Client: Which surface of the target does the binder cover?

Consultant: A patch of helix, strand and loop on the Sigma-54 factor interaction domain of RocR, a transcriptional activator from Bacillus subtilis. All structures and outcomes here are computed, with no experiment behind them.

Client: Here is the target: ILGTSPAIQDVIENAKRATRTSSSVLLAGETGTGKELFAQSIHNGSDRSGGPFISQNCAALPDSLVESILFGTKKGAFTGAVDQPGLFEQAHGGTLLLDEINSLNLSLQAKLLRALQERKIRRIGSTKDTPIDVRIIATMNEDPIDAIAGERMRKDLYYRLSVVTLIIPPLRERKEDILLLASEFIQKNNHLFQMNVEHISDDVKQFFLSYDWPGNIRELEHMIEGAMNF

And the starting 86-residue minibinder: MSELERALREADEEGARKAKEFMESVLESLREDPNFFKRISPATLDFFAGLAKQAREFYREVGVGAEEIDRLARELEREVEEVRRQ

This is the structural model for those sequences.
């Protein structure tokens, strides 16, 4: 994780402390701020680093499919259907990143809460509980207070997930890091495209520092890649 | 036929229907958004492929809905493989 600003360094130090436990982690931050990288880094620095790291954006899953995908299916549930382990079972012994967890309907949030409290899951249609040992890292794409007030997020699930909360600052609030990150992306692209771009003009530096970066680090990366190809 | 045999047959028919519905829902989501498979995780794609394979194999053995399930499962497996090649 790259950055020297005080705001990102505080987050990095808190992430390092999070690696010492298996407590759930809530990552807050704008799109493109590197939440998955922080989640991966927490996994890699933990005693679960040898286990699976599975990431899934909950908003990308249609409501009709999401329960089967997360919890799996069992013969009996579909009456003659098939046994297929879900993401919780696939992440056993490791870490499961649930991105945009507020996109799950409230019924699924209740099932998720039960899984976290009881450390076991039940495949759809099974009467048997399967023990799981999965560290949960979650993100939300809206203010938790607003989501709870609007009944898009269960209050009890939020408190269970937010044992450790990391707030990743937007790129505009870590301006000291913009040029550092830009240089890293230029060097990465120099290697990838066999180029030798060594300098950023003063005009471009001023634009970078004055721009709000609504797409954050991801936007910076794309902008530099685009500029180098033209 | 015995009461048990009838119950097992009805269970297999319900399971086949649910497997078809699941696979149809995945394929419909892909038809509505051609980037659907690109937005979901590799683990979820593995789940889709695994479910399709298991359904095709089981319902072929049982003989309930096997032709339709085979067609849906082969299509779903083909779409997962197409995304993986990209």
């Amino acid at each position: 994780i790259l950055g020297t600003s005080p705001a990102i360094q505080d987050v990095i130090e808190n992430a390092k402390r999070a690696t010492r436990t298996s407590s759930s982690v809530l990552l807050a931050g704008e799109t493109g701020t590197g939440k998955e990288l922080f989640a991966q880094s927490i996994h890699n620095g933990s005693d679960r680093s040898g286990g699976p790291f599975i990431s899934q954006n909950c908003a990308a899953l249609p409501d009709s499919l999401v329960e089967s995908i997360l919890f799996g299916t069992k013969k009996g549930a579909f009456t003659g259907a098939v046994d297929q382990p879900g993401l919780f079972e696939q992440a056993h012994g490791g870490t499961l990143l649930l991105d945009e967890i507020n996109s799950l309907n409230l019924s699924l949030q209740a099932k998720l809460l039960r899984a976290l409290q009881e450390r076991k899951i039940r495949r759809i249609g099974s009467t048997k509980d399967t023990p799981i040992d999965v560290r949960i890292i979650a993100t939300m794409n809206e203010d938790p207070i607003d989501a709870i007030a609007g009944e898009r997020m269960r209050k009890d699930l939020y408190y269970r997930l937010s044992v450790v909360t990391l707030i990743i600052p937007p790129l505009r609030e870590r301006k000291e890091d913009i040029l550092l990150l830009a240089s890293e992306f230029i060097q990465k692209n120099n290697h990838l495209f066999q180029m030798n771009v060594e300098h950023i003009s003063d005009d471009v530096k001023q634009f970078f520092l004055s721009y709000d970066w609504p797409g954050n680090i991801r936007e910076l990366e794309h902008m530099i890649e685009g500029a180098m190809n033209f | 036929m015995s009461e048990l045999e009838r119950a097992l047959r009805e269970a297999d028919e319900e399971g086949a229907r649910k497997a078809k519905e699941f696979m149809e829902s995945v394929l419909e989501s892909l038809r509505e958004d051609p980037n659907f498979f690109k937005r979901i995780s590799p683990a979820t794609l593995d789940f889709f492929a695994g479910l399709a394979k298991q359904a095709r194999e089981f319902y072929r053995e049982v003989g309930v809905g096997a032709e339709e399930i085979d067609r849906l499962a082969r299509e779903l497996e083909r779409e997962v493989e197409e995304v993986r090649r990209q």

Call the best design so far the template. Would a mutant with G15I and F22Y bind more weakly than this first template, or more strongly?

Consultant: Far more weakly, the predictions say. Binder Gly15 originally grazes target Gly80 and Ala81, while binder Phe22 rests on target Leu65 and Ser68. The mutant cannot be placed reliably. Added bulk at either position may spoil the fit.

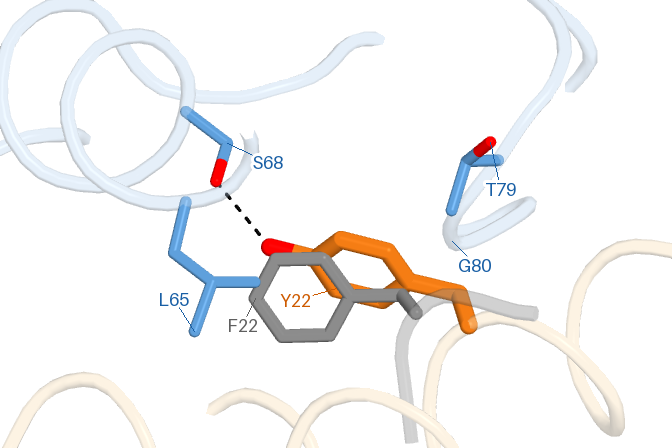
F22Y near target Leu65, Ser68, Thr79 and Gly80, with the old side chain gray, the new orange and the target's residues blue. Dashes in these pictures mark polar contacts in a single prediction; only those that persist from model to model count as bonds in the text.

Client: If K18E were made, would you call the result stronger or weaker?

Consultant: Weaker, as modelled. The charge reverses, and a faint contact moves from target Ala77 and Phe78 to Thr79 and Gly80. Binder Gln54 gains hydrogen bonds, but binder Tyr59 loses its bond to the target's Ala81 backbone, which may matter more.

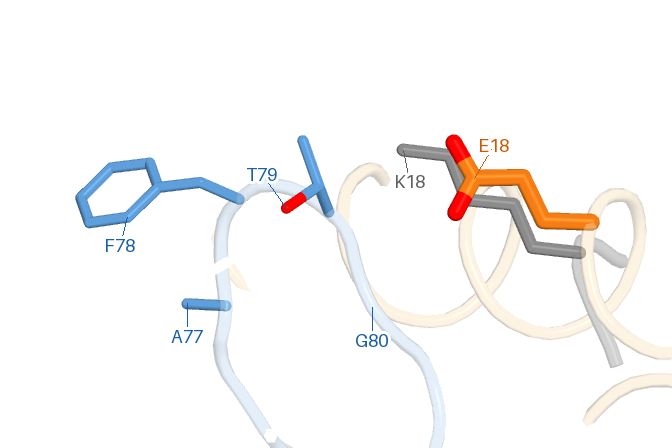
K18E beside target Ala77, Phe78, Thr79 and Gly80.

Client: Gain, loss or no change from S25L?

Consultant: Essentially no predicted change, so the template stays. Leucine settles against target Ser64 and Leu65, which serine only brushes, but the extra packing apparently adds little.

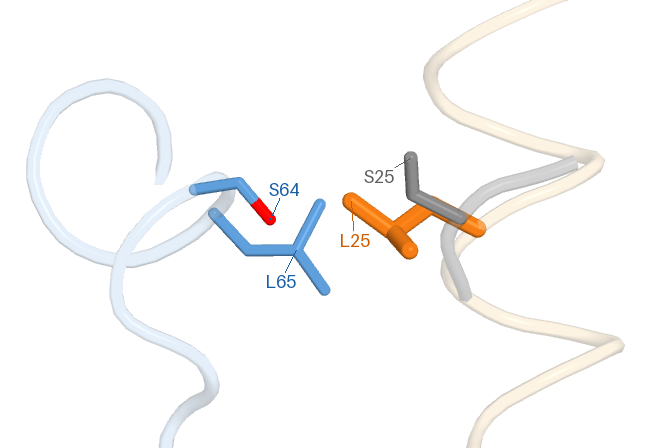
S25L with target Ser64 and Leu65.

Client: In which direction do K18E, S25T and I40V together push binding?

Consultant: Upward, by prediction, and this becomes the template. Binder Thr25 leans on target Leu65, and binder position 40 trades target Ala60 for the larger nonpolar Leu61. Binder Glu18 hardly reaches the target. Since K18E alone does worse, the other replacements probably supply the benefit, though neither is isolated.

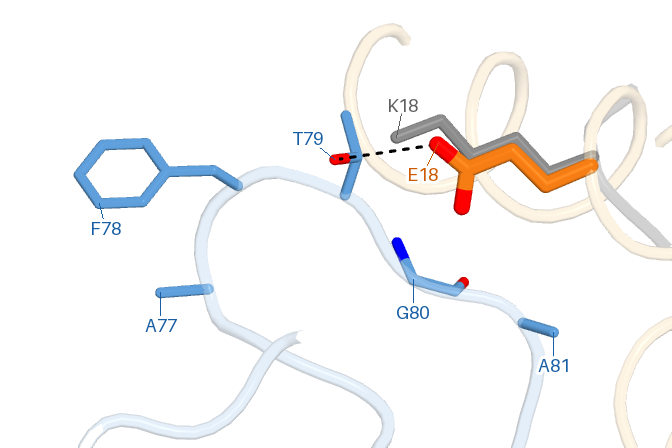
K18E beside the target loop from Ala77 to Ala81.

Client: Tell me plainly whether combining F22Q, F47A and F58E helps or harms.

Consultant: It harms predicted binding severely, leaving no dependable placement. Three binder rings disappear: Phe22 from target Leu65, Ser68 and Ile69; Phe47 from target Ser68, Ile69 and Gln84 through Gly86; and Phe58 from target Lys75. Small or polar substitutes presumably cannot cover that surface.

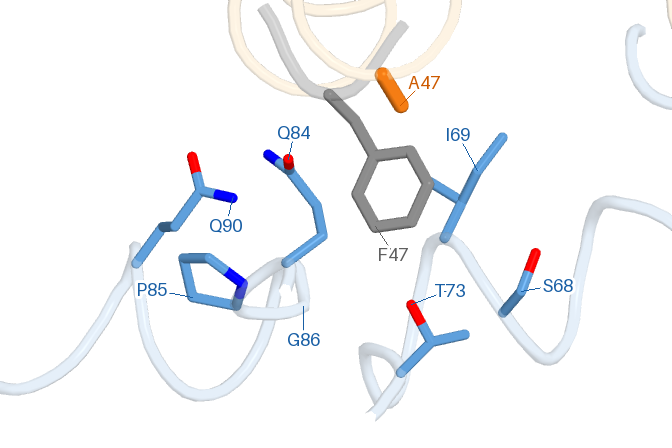
F47A among target Ser68, Ile69, Gln84, Pro85 and Gly86.

Client: True or false: the Q54E and F58K mutant would outperform the template.

Consultant: True, it is predicted to, and both replacements carry forward. Binder Glu54 keeps glutamine's contact with target Val82, while binder Lys58 gives up the ring's contact with target Lys75. The contacts don't explain this gain.

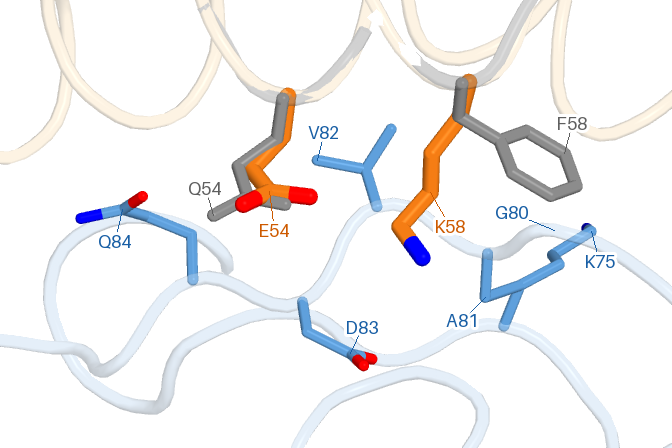
Q54E and F58K near target Lys75 and Val82.

Client: Would L8I make binding weaker or stronger?

Consultant: Weaker is the expectation. Binder Leu8 lies against target Phe78, whereas isoleucine makes no lasting contact. Branching nearer the backbone may keep it from the ring, and new contacts from binder Lys58 apparently don't compensate.

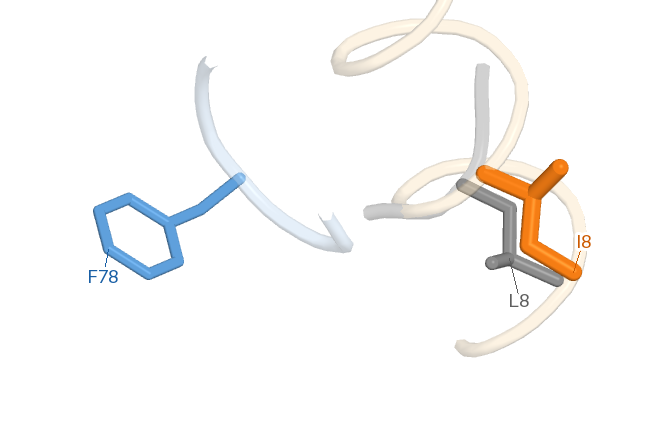
L8I with target Phe78.

Client: If L4F and G15D were made, would you call that stronger or weaker?

Consultant: Much weaker, as computed. Neither binder position has a steady partner beforehand. Now Phe4 meets target Phe78 and Asp15 forms a salt bridge with target Lys74, but binder Leu51 leaves target Val82. Accommodating the larger side chains may disturb the fit, so new contacts alone are a poor guide.

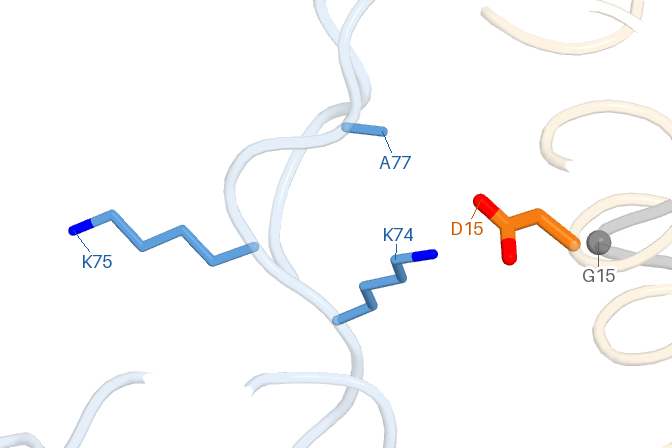
G15D near target Lys74, Lys75 and Ala77.

Client: Gain, loss or no change from K58Y?

Consultant: A slight predicted gain, which updates the template. The binder's lysine has no stable partner, while tyrosine lies against target Lys75. A ring plausibly suits that residue's hydrocarbon stem better than another positive charge does.

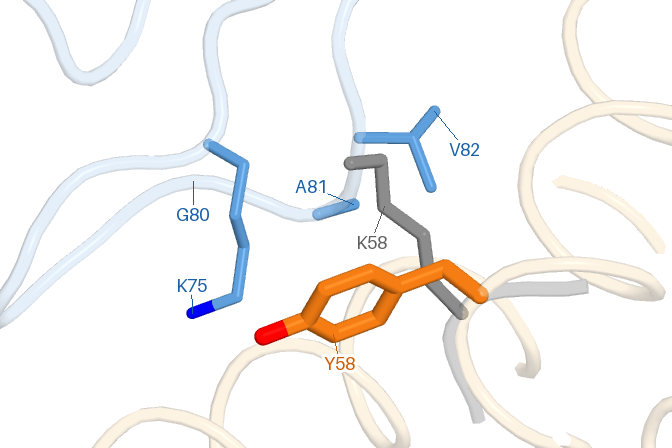
K58Y near target Lys75, Ala81 and Val82.

Client: In which direction do A7L, T44V and Y59F push binding?

Consultant: Downward, in the predictions. Binder position 7 stays off the target. The other replacements each remove a hydroxyl, costing Thr44's hydrogen bond to target Gln56 and Tyr59's to the target's Ala81 backbone. Both substitutes still pack there, suggesting that packing doesn't repay the lost bonds.

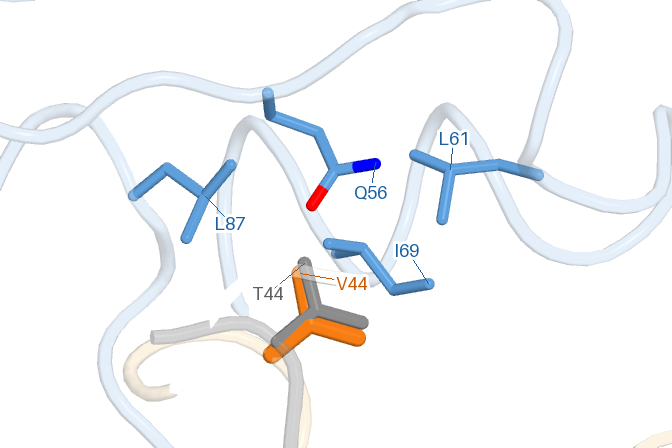
T44V among target Gln56, Leu61, Ile69 and Leu87.

Client: Plainly, does combining E18R, A43T and G50E help or harm?

Consultant: It harms modelled binding greatly. Binder Glu18 bonds to the target's Ala81 backbone in this template; arginine instead meets target Phe78. Binder Thr43 adds target Leu87 to alanine's contact with Ile54, and binder position 50 still just skims target Gln84. Binder Asp12 loses its salt bridge to target Lys75, and binder Ser41 its bond to target Ser55, perhaps reflecting poorer seating.

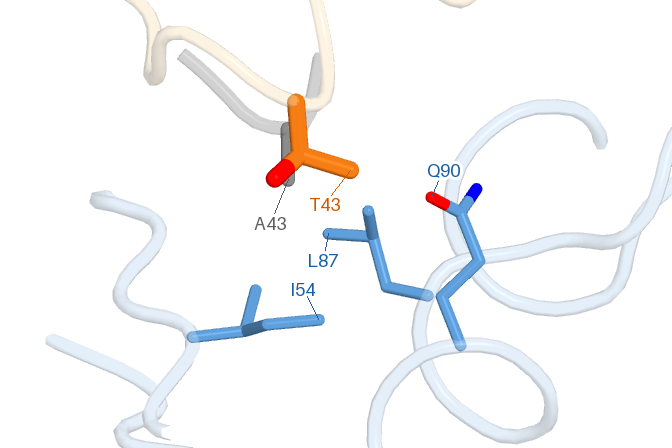
A43T with target Ile54, Leu87 and Gln90.

Client: True or false: R17E, F22V and V62T together would beat the template.

Consultant: False, the mutant is predicted to fall far short. Binder positions 17 and 62 make no regular contact before or after. Binder Phe22 covers target Leu65, Ser68 and Ile69, while valine scarcely reaches the first two. The missing ring is the likeliest cause.

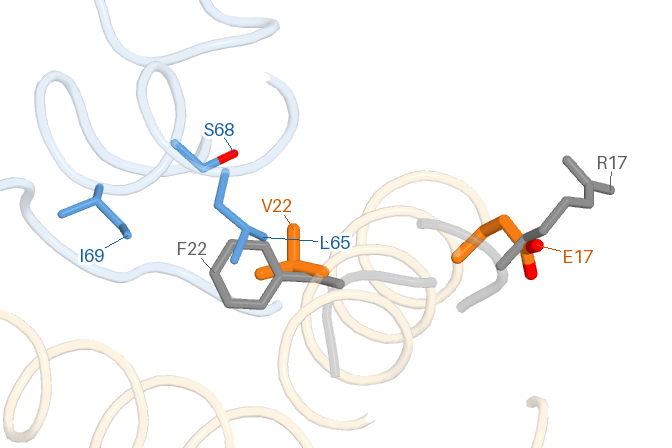
F22V and R17E with target Leu65, Ser68 and Ile69.

Client: Would the R39E and Y59M mutant bind more weakly or more strongly?

Consultant: Far more weakly, by prediction. Binder position 39 remains at the fringe, near target Ala60. Methionine loses binder Tyr59's bond to the target's Ala81 backbone and finds no other partner. That may loosen the interface, as the salt bridge to target Lys75 also goes, though the charge reversal could contribute.

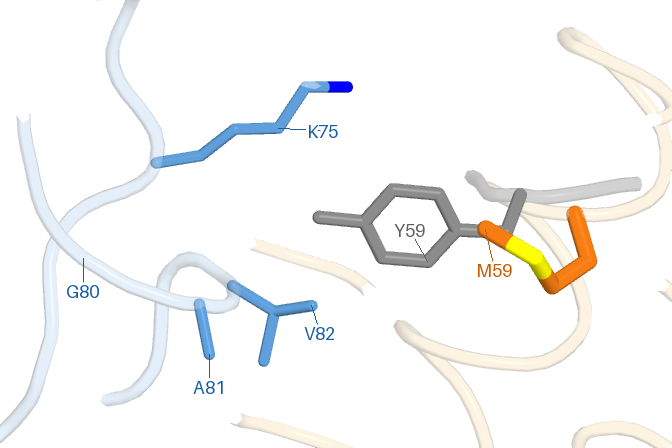
Y59M near target Lys75, Gly80, Ala81 and Val82.

Client: If T44V, F47N and E54K were made, stronger or weaker?

Consultant: Much weaker, as modelled, and the binder shifts position. Its Asn47 swaps the ring's broad packing for a hydrogen bond to the target's Pro85 backbone. Its Val44 cannot bond to target Gln56, and its Lys54 leaves target Val82 for the Asp83 backbone. The new polar links seem poor compensation.

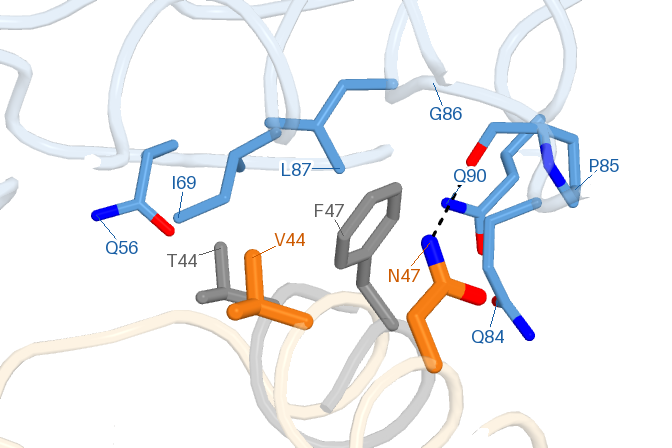
F47N and T44V among target Gln56, Ile69, Pro85 and Leu87.

Client: Gain, loss or no change from L51Y?

Consultant: A predicted gain, giving a new template. Tyrosine keeps leucine's contact with target Val82 and the bond from the binder backbone to target Gln84, and also lies against that glutamine. Binder Leu4 and Leu8 now meet target Phe78. The broader ring may seat the binder better along this loop.

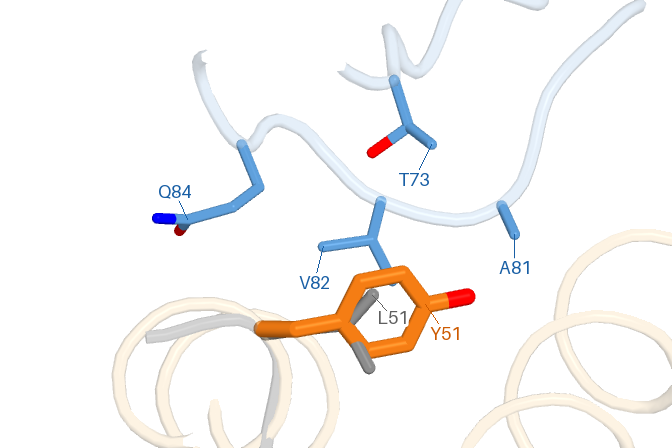
L51Y with target Thr73, Ala81, Val82 and Gln84.

Client: In which direction do D12Y, F47T and F48M push binding?

Consultant: Sharply downward, as computed. Binder Tyr12 forfeits the salt bridge to target Lys75. Binder Thr47 bonds to target Gln90 but loses Ser68, Pro85 and Gly86, while binder Met48 retains target Ile69. The lost charge and reduced coverage are both plausible causes.

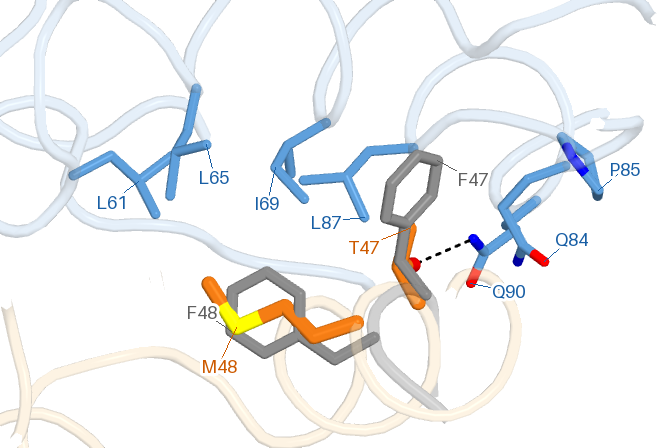
F47T and F48M among target Ile69, Gln84, Pro85 and Gln90.

Client: Which design comes out best overall?

Consultant: The one carrying K18E, S25T, I40V, L51Y, Q54E and F58Y relative to the start. Its predicted binding is far better, with a confidently modelled interface: MSELERALREADEEGAREAKEFMETVLESLREDPNFFKRVSPATLDFFAGYAKEAREYYREVGVGAEEIDRLARELEREVEEVRRQ

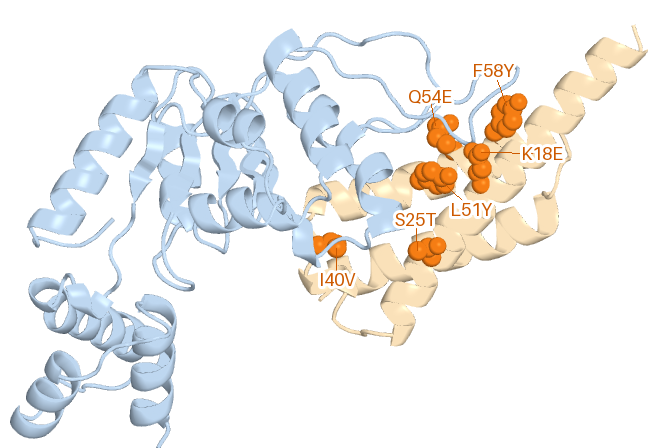
The final complex, with the target pale blue, the binder pale orange and side chains that differ from the start as orange spheres.

Client: So what does this target want from a binder?

Consultant: The predictions favor an aromatic core, with binder Phe22 on target Leu65 and Ser68, and binder Phe47 spanning target Ile69 and the loop around Pro85. Every mutant altering either does far worse, though always alongside other replacements. Single replacements support binder Tyr51 against target Val82 and Gln84, binder Leu8 against target Phe78 and, slightly, binder Tyr58 over lysine against target Lys75.

They also favor keeping specific polar partners: binder Ser41 and Thr44 for target Gln56, binder Tyr59 for the target's Ala81 backbone, and the binder's acidic Asp12 for target Lys75. The binder's compact Thr25 and Val40 appear to suit target Leu65 and Leu61.

They argue against shrinking the core rings, removing bonded hydroxyls or enlarging binder Gly15, although those warnings all rest on combined replacements.